User: The target is a Halobacterial output domain-containing protein from Natrialbaceae, possibly a single domain of it.

Target sequence: MGGNNADDGSVREEYDWSVTRPSIAVIDAVAHAEDVEITDVSSALDTTLYDQVDPDALDTLVSASDHVSISFSVDDYDVQIEGDEVVVSDE

Starting minibinder: SPKSLTIKLSVELKGKILELTITVEADSKDKEKIIEKYKKELEKFFKKAAKELEKLKKSGKLSEEEVSFKLKYIKISLILIYKLVKPFFLNQ

Co-folded model of the target and the binder:
């Protein structure tokens, strides 16, 4: 269950954690919110975020639990991971 | 915008929900004291979950094996939360 819900710059994407790593899903969702290709945003965001957040720990925690919610602010975005969804909204 | 990290863990034990919320923000005065606070919050949550699981075992709703399995997953989840929180906070 999922889909885009364009609520004034909000992007909501549904992922299958058996196919997509949560850490990659965040970069993908931000690229979608900026309406650009994932490669145009991925290296800058990846370095900024994942130098300070352990992506393996993030991936394992989100994939292993249906009942975890993680949110953080990066650049001009609020990012939330809940269940199988990633939500990106403007601050 | 300042960087922040919020982690919410919900654990359901036969209809009862136990929740943990940890919020870490970029600006802090006493990093060592704050990290110890979060460590204690994680330990408190684990003890609460263990008490609830023991009740369920004694009432016959969960077997010893099921309790051990759930405690393992909760412990791993809390270790992962600590791994996310500690370096995020200390690398400011």
């Amino acid at each position: 269950m999922g889909g885009n819900n364009a609520d004034d710059g909000s992007v909501r994407e549904e992922y299958d954690w058996s196919v997509t790593r949560p850490s990659i899903a965040v970069i993908d969702a931000v690229a979608h919110a900026e309406d650009v290709e994932i490669t145009d945003v991925s290296s800058a965001l990846d370095t900024t975020l994942y130098d300070q957040v352990d992506p393996d720990a993030l991936d394992t925690l989100v994939s292993a639990s249906d009942h975890v919610s993680i949110s953080f602010s990066v650049d001009d975005y609020d990012v939330q991971i809940e269940g199988d969804e990633v939500v990106v909204s403007d601050e | 915008s300042p960087k922040s990290l919020t982690i919410k863990l919900s654990v359901e034990l036969k209809g009862k929900i136990l929740e943990l919320t940890i919020t870490v923000e970029a600006d802090s005065k006493d990093k060592e004291k704050i990290i110890e606070k979060y460590k204690k919050e994680l330990e408190k949550f684990f003890k609460k979950a263990a008490k609830e699981l023991e009740k369920l075992k004694k009432s016959g709703k969960l077997s010893e094996e099921e309790v051990s399995f759930k405690l393992k997953y909760i412990k791993i989840s809390l270790i992962l939360i600590y791994k996310l929180v500690k370096p995020f906070f200390l690398n400011q």

Model: Every structure and effect on binding described here is a computed prediction, not a laboratory measurement.

User: Is complex formation favoured or disfavoured by mutating the binder's Ile7 to Val and Asn91 to Gln?

Model: Ile7, on the binder's first strand, rests against target Ile70, while Asn91, on its second helix, grazes target Asp51 and Gln52. Predicted formation is essentially unaffected, so the starting design remains the running best. Val7 still meets Ile70, and Gln91 lies against Asp51 and Gln52, hydrogen bonding to the Asp51 backbone. A slightly smaller hydrophobic side chain seems adequate at position 7.

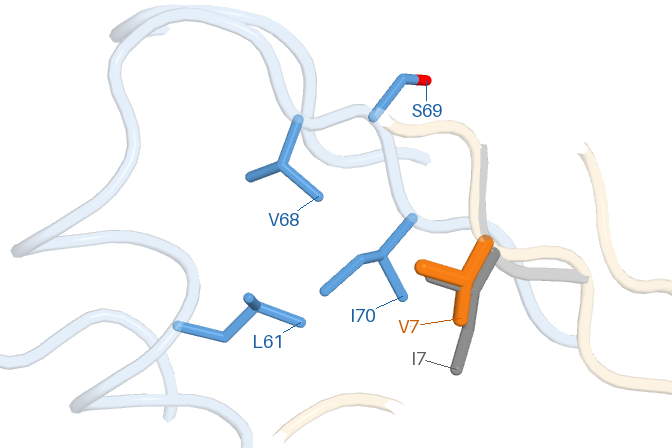
Ile7 to Val, with the old side chain gray, the new one orange, and target Leu61, Val68, Ser69 and Ile70 blue. The close-ups each come from a single predicted structure, whose polar contacts are dashed; the description keeps to bonds found in a majority of the models.

User: Does Leu80 to Val give the target a stronger partner than the running best?

Model: Leu80, on the second helix, sits against Ala57, Thr60 and Leu61 of a target helix. The mutant is predicted to be a weaker partner and is dropped. Valine touches the same residues, so the contacts don't explain the loss. Its branching next to the backbone may suit this helical site poorly.

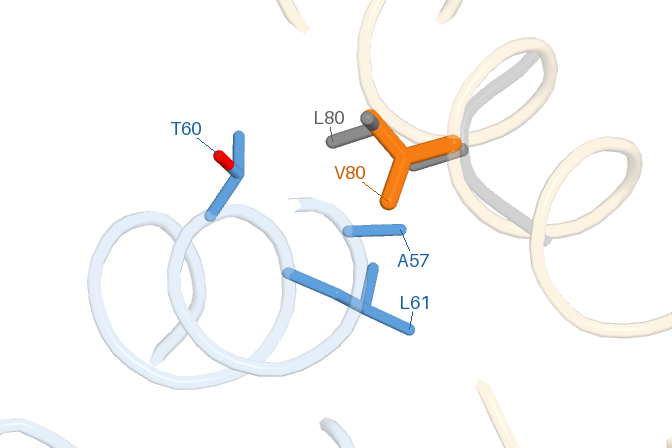
Leu80 to Val, beside target Ala57, Thr60 and Leu61.

User: Does Thr6 to Tyr push affinity up or down?

Model: Thr6 pairs its strand backbone with that of target Ser71. Computed affinity moves in neither direction, so threonine stays. Tyrosine keeps the pairing and leans on Ser71. Elsewhere, target Gln52 gains contact with binder Lys3 but loses a backbone hydrogen bond to binder Phe88. Position 6 probably contributes mainly through its backbone.

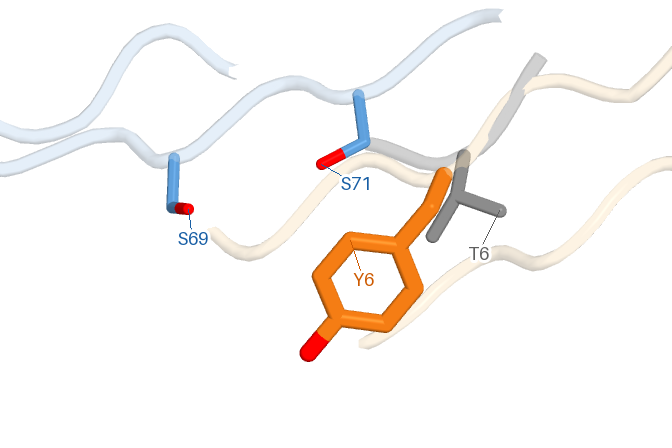
Thr6 to Tyr, with target Ser69 and Ser71.

User: Tell me whether Tyr73 to Lys leaves binding better or worse.

Model: The binder's Tyr73, on the second helix, has no consistent contact with the target. Predicted binding is better, and this mutant becomes the running best. Lys73 only brushes target Ala64, while a hydrogen bond to target Gln52 now comes from the backbone of binder Asn91 instead of Phe88. These contacts hardly explain the gain, though a positive charge may suit the area near the target's Asp66.

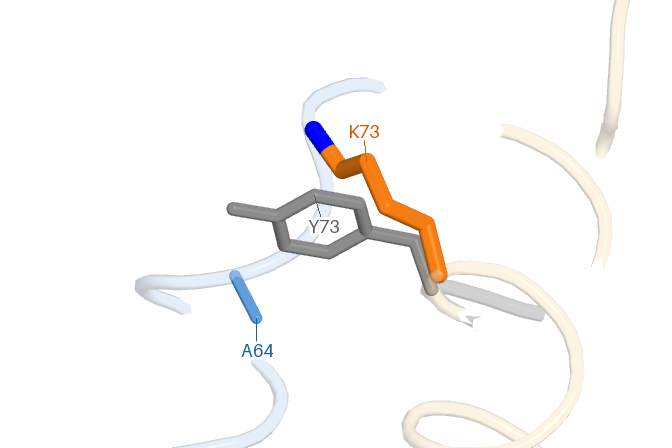
Tyr73 to Lys, near target Ala64.

User: So if I change Leu84 to Tyr, does binding go down?

Model: Leu84, also on that helix, nestles against target Ala57 and Leu58. Yes, modelled binding drops sharply, so leucine stays. Tyrosine touches target Val53 and Leu58 but not Ala57, and binder Asn91 loses its bond to target Gln52. The large, polar-tipped ring probably fits this hydrophobic patch badly.

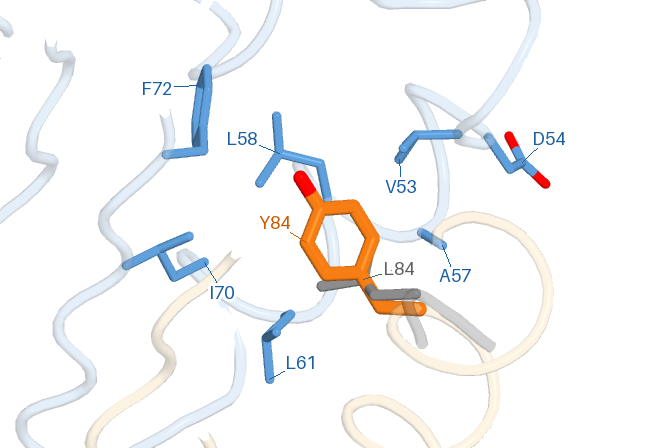
Leu84 to Tyr, among target residues including Val53, Ala57, Leu58 and Leu61.

User: Is complex formation favoured or disfavoured by Ile7 to Tyr?

Model: Ile7 makes the strand's hydrophobic contact with target Ile70. Formation is predicted to be strongly disfavoured, and the mutation is discarded. The mutant cannot be placed reliably on the target, so its contacts are unknown. A site that accepts isoleucine or valine may lack room for tyrosine.

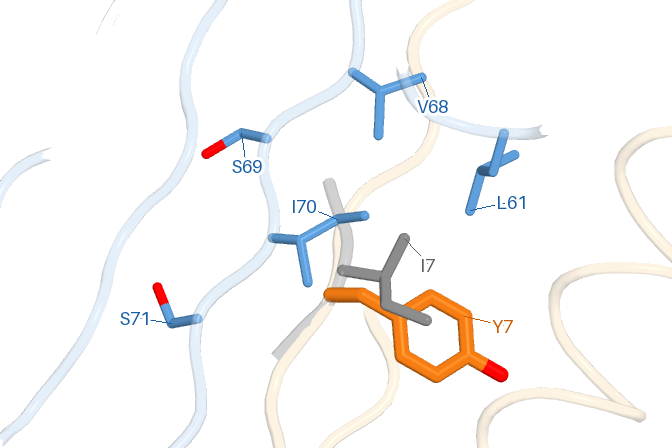
Ile7 to Tyr, with target Leu61 and Val68 through Ser71.

User: Do Leu5 to Ile and Gln92 to Val make a stronger partner?

Model: Leu5, on the first strand, lies against target Phe72, and Gln92, at the binder's tail, skims target Gln52. No, the prediction is a weaker one, and neither is kept. Ile5 reaches target Ile70 as well as Phe72, but Val92 makes no lasting contact, and binder Asn91 loses its bond to Gln52. Losing polar contact at the tail could matter, though either mutation may be responsible.

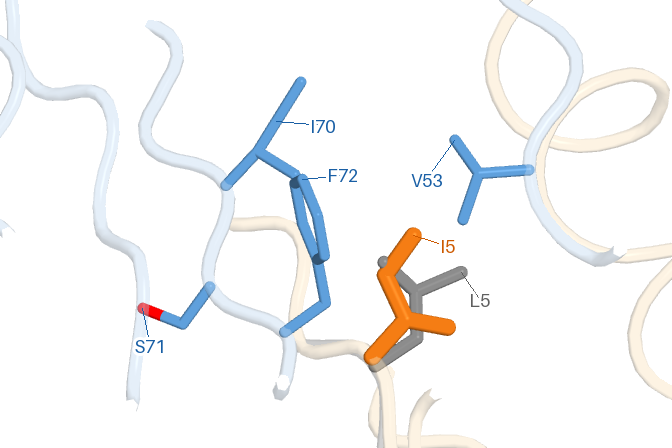
Leu5 to Ile, near target Val53, Ile70, Ser71 and Phe72.

User: Which way does Pro87 to His push affinity?

Model: Pro87, in the second helix, only just reaches target Gln52. Predicted affinity goes up greatly, so His87 joins Lys73 in the running best. Histidine lies along Gln52, Val53 and Asp54 of the target, although binder Leu5 and Leu84 lose touch with target Phe72 and Leu58, respectively. Proline cannot donate a backbone hydrogen bond, so removing it may let the helix settle better against the target.

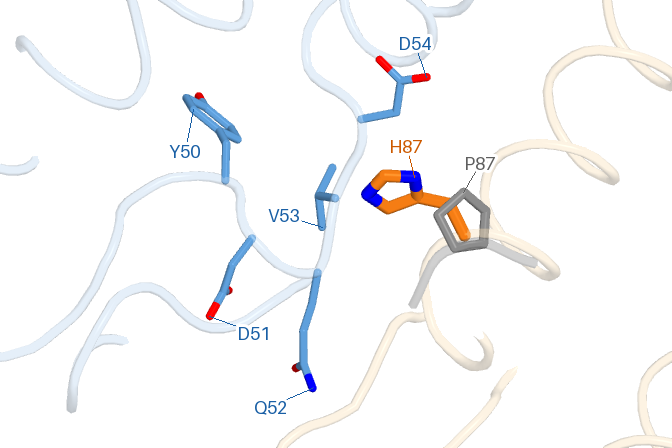
Pro87 to His, alongside target Tyr50 through Asp54.

User: Is binding better or worse with Lys3 to Gln and Lys8 to Thr?

Model: Lys3, in the binder's opening loop, touches target Gln52 and hydrogen bonds to the backbone of target Asp75. Lys8 pairs backbones with target Ser69. Predicted binding is about equal, so both lysines stay. Gln3 makes only glancing contacts, Thr8 keeps the pairing, and binder Lys73 gains a salt bridge to target Asp66. The gains and losses may cancel.

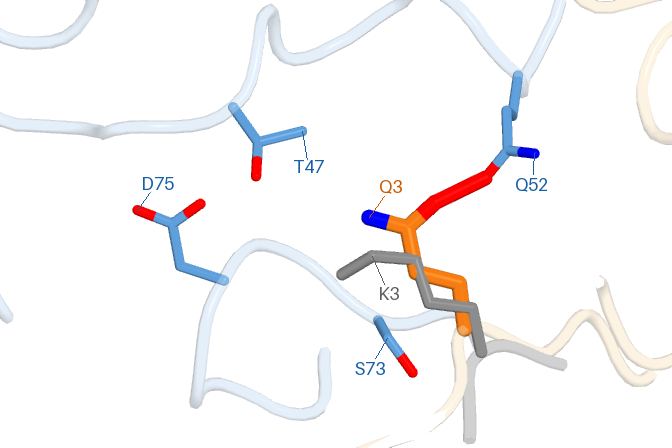
Lys3 to Gln, with target Thr47, Gln52, Ser73 and Asp75.

User: If I introduce Leu9 to Gly and Glu12 to Met, does binding go down?

Model: On the first strand, Leu9 lightly touches target Ser65, His67 and Val68, while Glu12 has no regular partner on the target. Yes, it is expected to drop, and the pair is set aside. Gly9 grazes His67 and Val68, and Met12 rests on His67. Glycine's flexibility may loosen the strand, but this mutant doesn't separate the two effects.

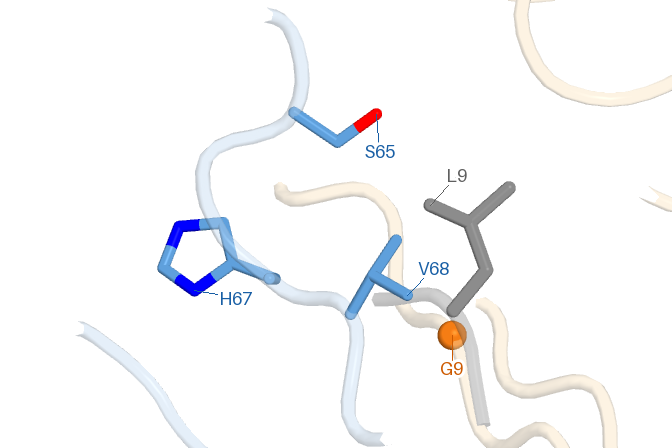
Leu9 to Gly, beside target Ser65, His67 and Val68.

User: Do Leu9 to Met and Phe88 to Tyr favour or disfavour the complex?

Model: Leu9 has those same light contacts, and Phe88, on the second helix, leans on target Gln52. Computed complex formation is about the same, so the running best stands. Met9 settles against target Val68 and Tyr88 adds target Val53, while binder Asn91 loses a hydrogen bond to target Asp51. Both swaps roughly preserve size and character, which may be why they are tolerated.

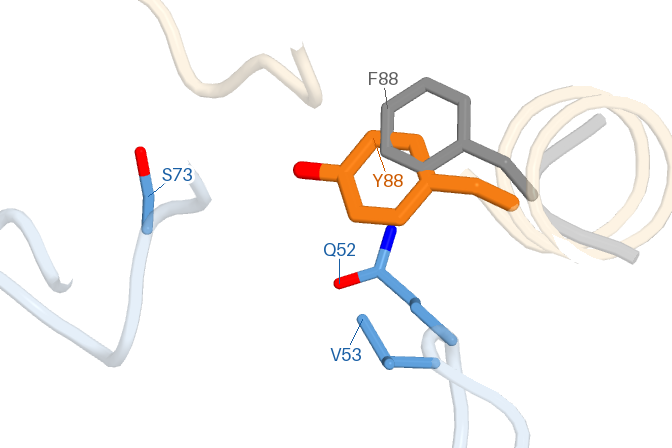
Phe88 to Tyr, with target Gln52, Val53 and Ser73.

User: Does the target get a stronger partner from Leu80 to Ala and Gln92 to Asn?

Model: Leu80 covers target Ala57, Thr60 and Leu61, and Gln92 now hydrogen bonds to target Gln52. Yes, a stronger partner is predicted, and both mutations enter the running best. Ala80 still touches Thr60 and Leu61, and Asn92 keeps the hydrogen bond. Binder Lys73 and Ile76 come to rest on target Ala64, and binder Leu9 on target Val68. Alanine is small and, unlike valine, favours helices, so it may let the helix sit closer, though Asn92 could also contribute.

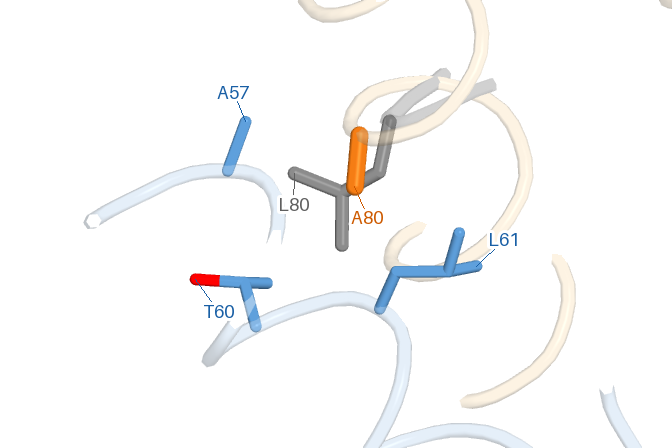
Leu80 to Ala, facing target Ala57, Thr60 and Leu61.

User: Does His87 to Arg send affinity up or down?

Model: His87 now hydrogen bonds to the backbone of target Tyr50 and contacts target Val53 and Asp54. Modelled affinity goes neither way, so histidine stays. Arginine keeps those interactions, also bonding to the target's Asp51 backbone and touching its Gln52. The extra bonding may be offset by the cost of ordering a long, flexible side chain.

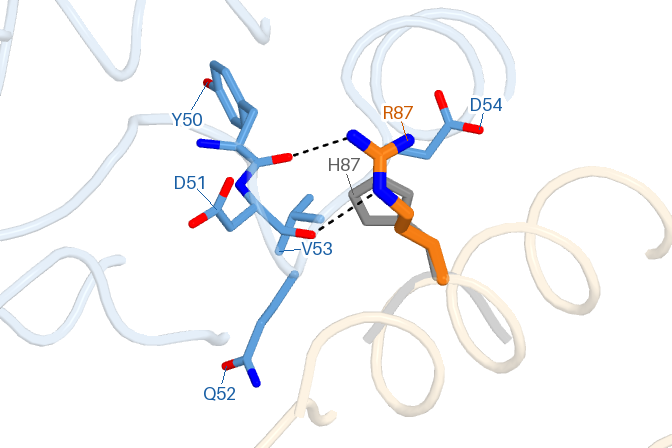
His87 to Arg, beside target Tyr50 through Asp54.

User: Tell me whether Leu9 to Ile binds better or worse than the running best.

Model: Leu9 sits against target Val68. Predicted binding looks about equal, and leucine is retained. Isoleucine holds the same contact, and the backbone of binder Glu12 gains a hydrogen bond to target Asp66. As with methionine, a similarly sized hydrophobic residue seems to serve.

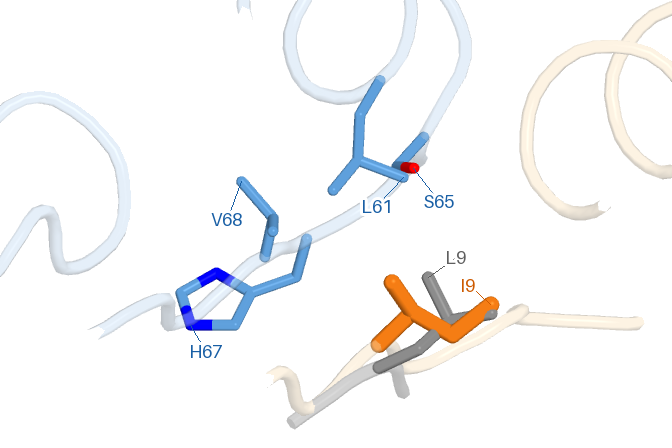
Leu9 to Ile, among target Leu61, Ser65, His67 and Val68.

User: With Ser4 to Pro and Leu9 to Gly, does binding go down?

Model: Ser4 pairs its strand backbone with target Ser73, and Leu9 contacts target Val68. Yes, computed binding falls, so neither is carried forward. Pro4 loses the hydrogen bonds and merely skims target Ser71 and Phe72, while Gly9 hardly reaches Val68. Proline lacks the amide hydrogen used in strand pairing, and glycine removes a hydrophobic contact, so both plausibly hurt.

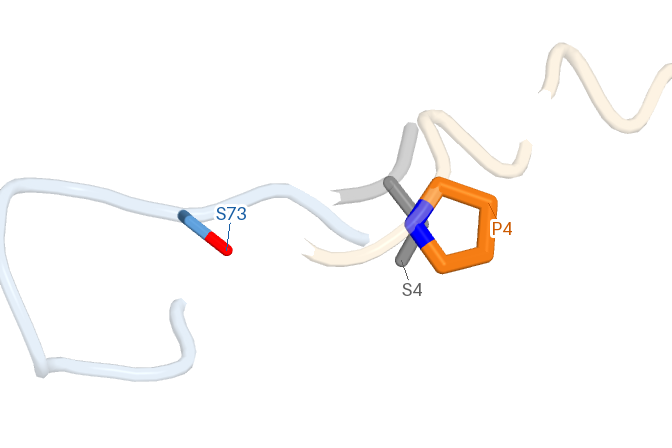
Ser4 to Pro, opposite target Ser73.

User: Is complex formation favoured or disfavoured by His87 to Val?

Model: His87 engages the target's Tyr50 backbone, Val53 and Asp54. Neither, by the prediction, so the running best is unchanged. Valine keeps only the Asp54 contact, and binder Lys83 forms a salt bridge with that same residue. The bridge may compensate, but the result also suggests that removing proline matters more than histidine's particular contacts.

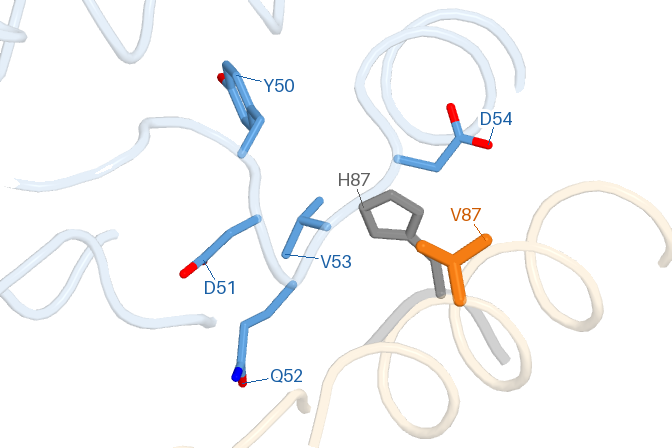
His87 to Val, near target Tyr50 through Asp54.

User: Do Ser77 to Thr and His87 to Tyr give the target a stronger partner?

Model: Ser77, on the second helix, hydrogen bonds to target Ser65, and His87 meets target Tyr50, Val53 and Asp54. No, an equivalent one is predicted, and neither is adopted. Thr77 loses the hydrogen bond, while Tyr87 keeps histidine's contacts and adds target Gln52. Either both mutations are mild or their effects balance.

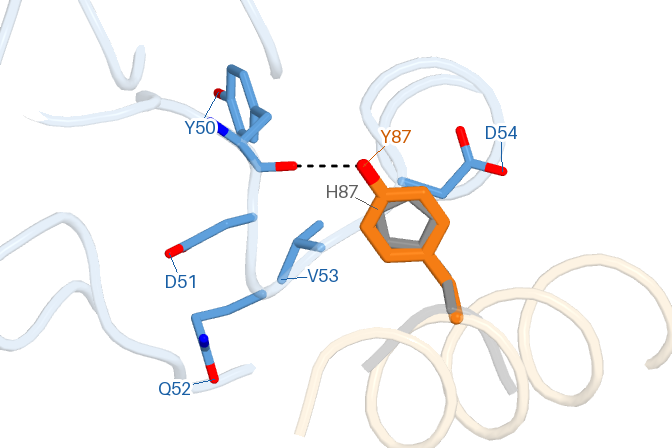
His87 to Tyr, with target Tyr50 through Asp54.

User: Which design is best overall?

Model: The one carrying Tyr73 to Lys, Leu80 to Ala, Pro87 to His and Gln92 to Asn. It is predicted to bind far better than the starting design, and its interface is modelled with confidence.

Its sequence: SPKSLTIKLSVELKGKILELTITVEADSKDKEKIIEKYKKELEKFFKKAAKELEKLKKSGKLSEEEVSFKLKKIKISLIAIYKLVKHFFLNN

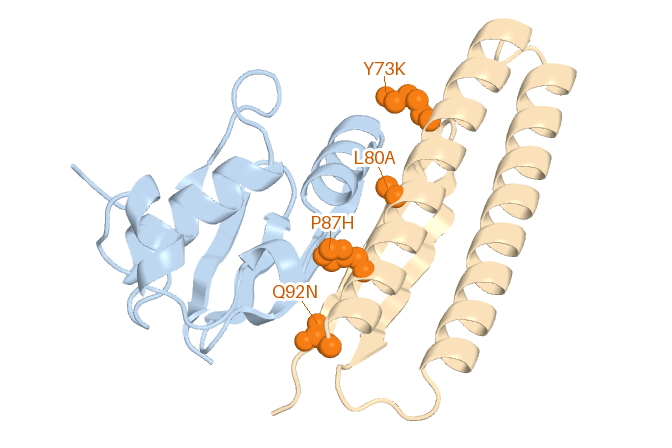
The whole complex, with the target pale blue, the binder pale orange, and side chains that differ from the start as orange spheres.

User: What does this target want from a binder?

Model: The predictions favour a strand and a helix working together. Binder positions 4, 6, 8 and 10 pair backbones with target Ser73, Ser71, Ser69 and His67, and the side chains at 6 and 8 appear to have some freedom. Position 7 suits isoleucine or valine against target Ile70, and position 9 a medium-sized hydrophobic residue against target Val68.

On the helix, they favour leucine at 84, in the patch formed by target Val53, Ala57, Leu58 and Leu61, with binder Ile81 also on Leu61. Lysine is preferred to tyrosine at 73, near target Ala64 and Asp66. Alanine at 80, against target Thr60 and Leu61, is favoured in combination with asparagine at 92, which bonds to target Gln52. Position 87 takes histidine, arginine, valine or tyrosine about equally.

The predictions argue most strongly against proline at 87 and tyrosine at 7 or 84, and also against valine at 80. Proline at 4, glycine at 9, and isoleucine at 5 with valine at 92 are best avoided too, although that evidence comes only from paired mutations.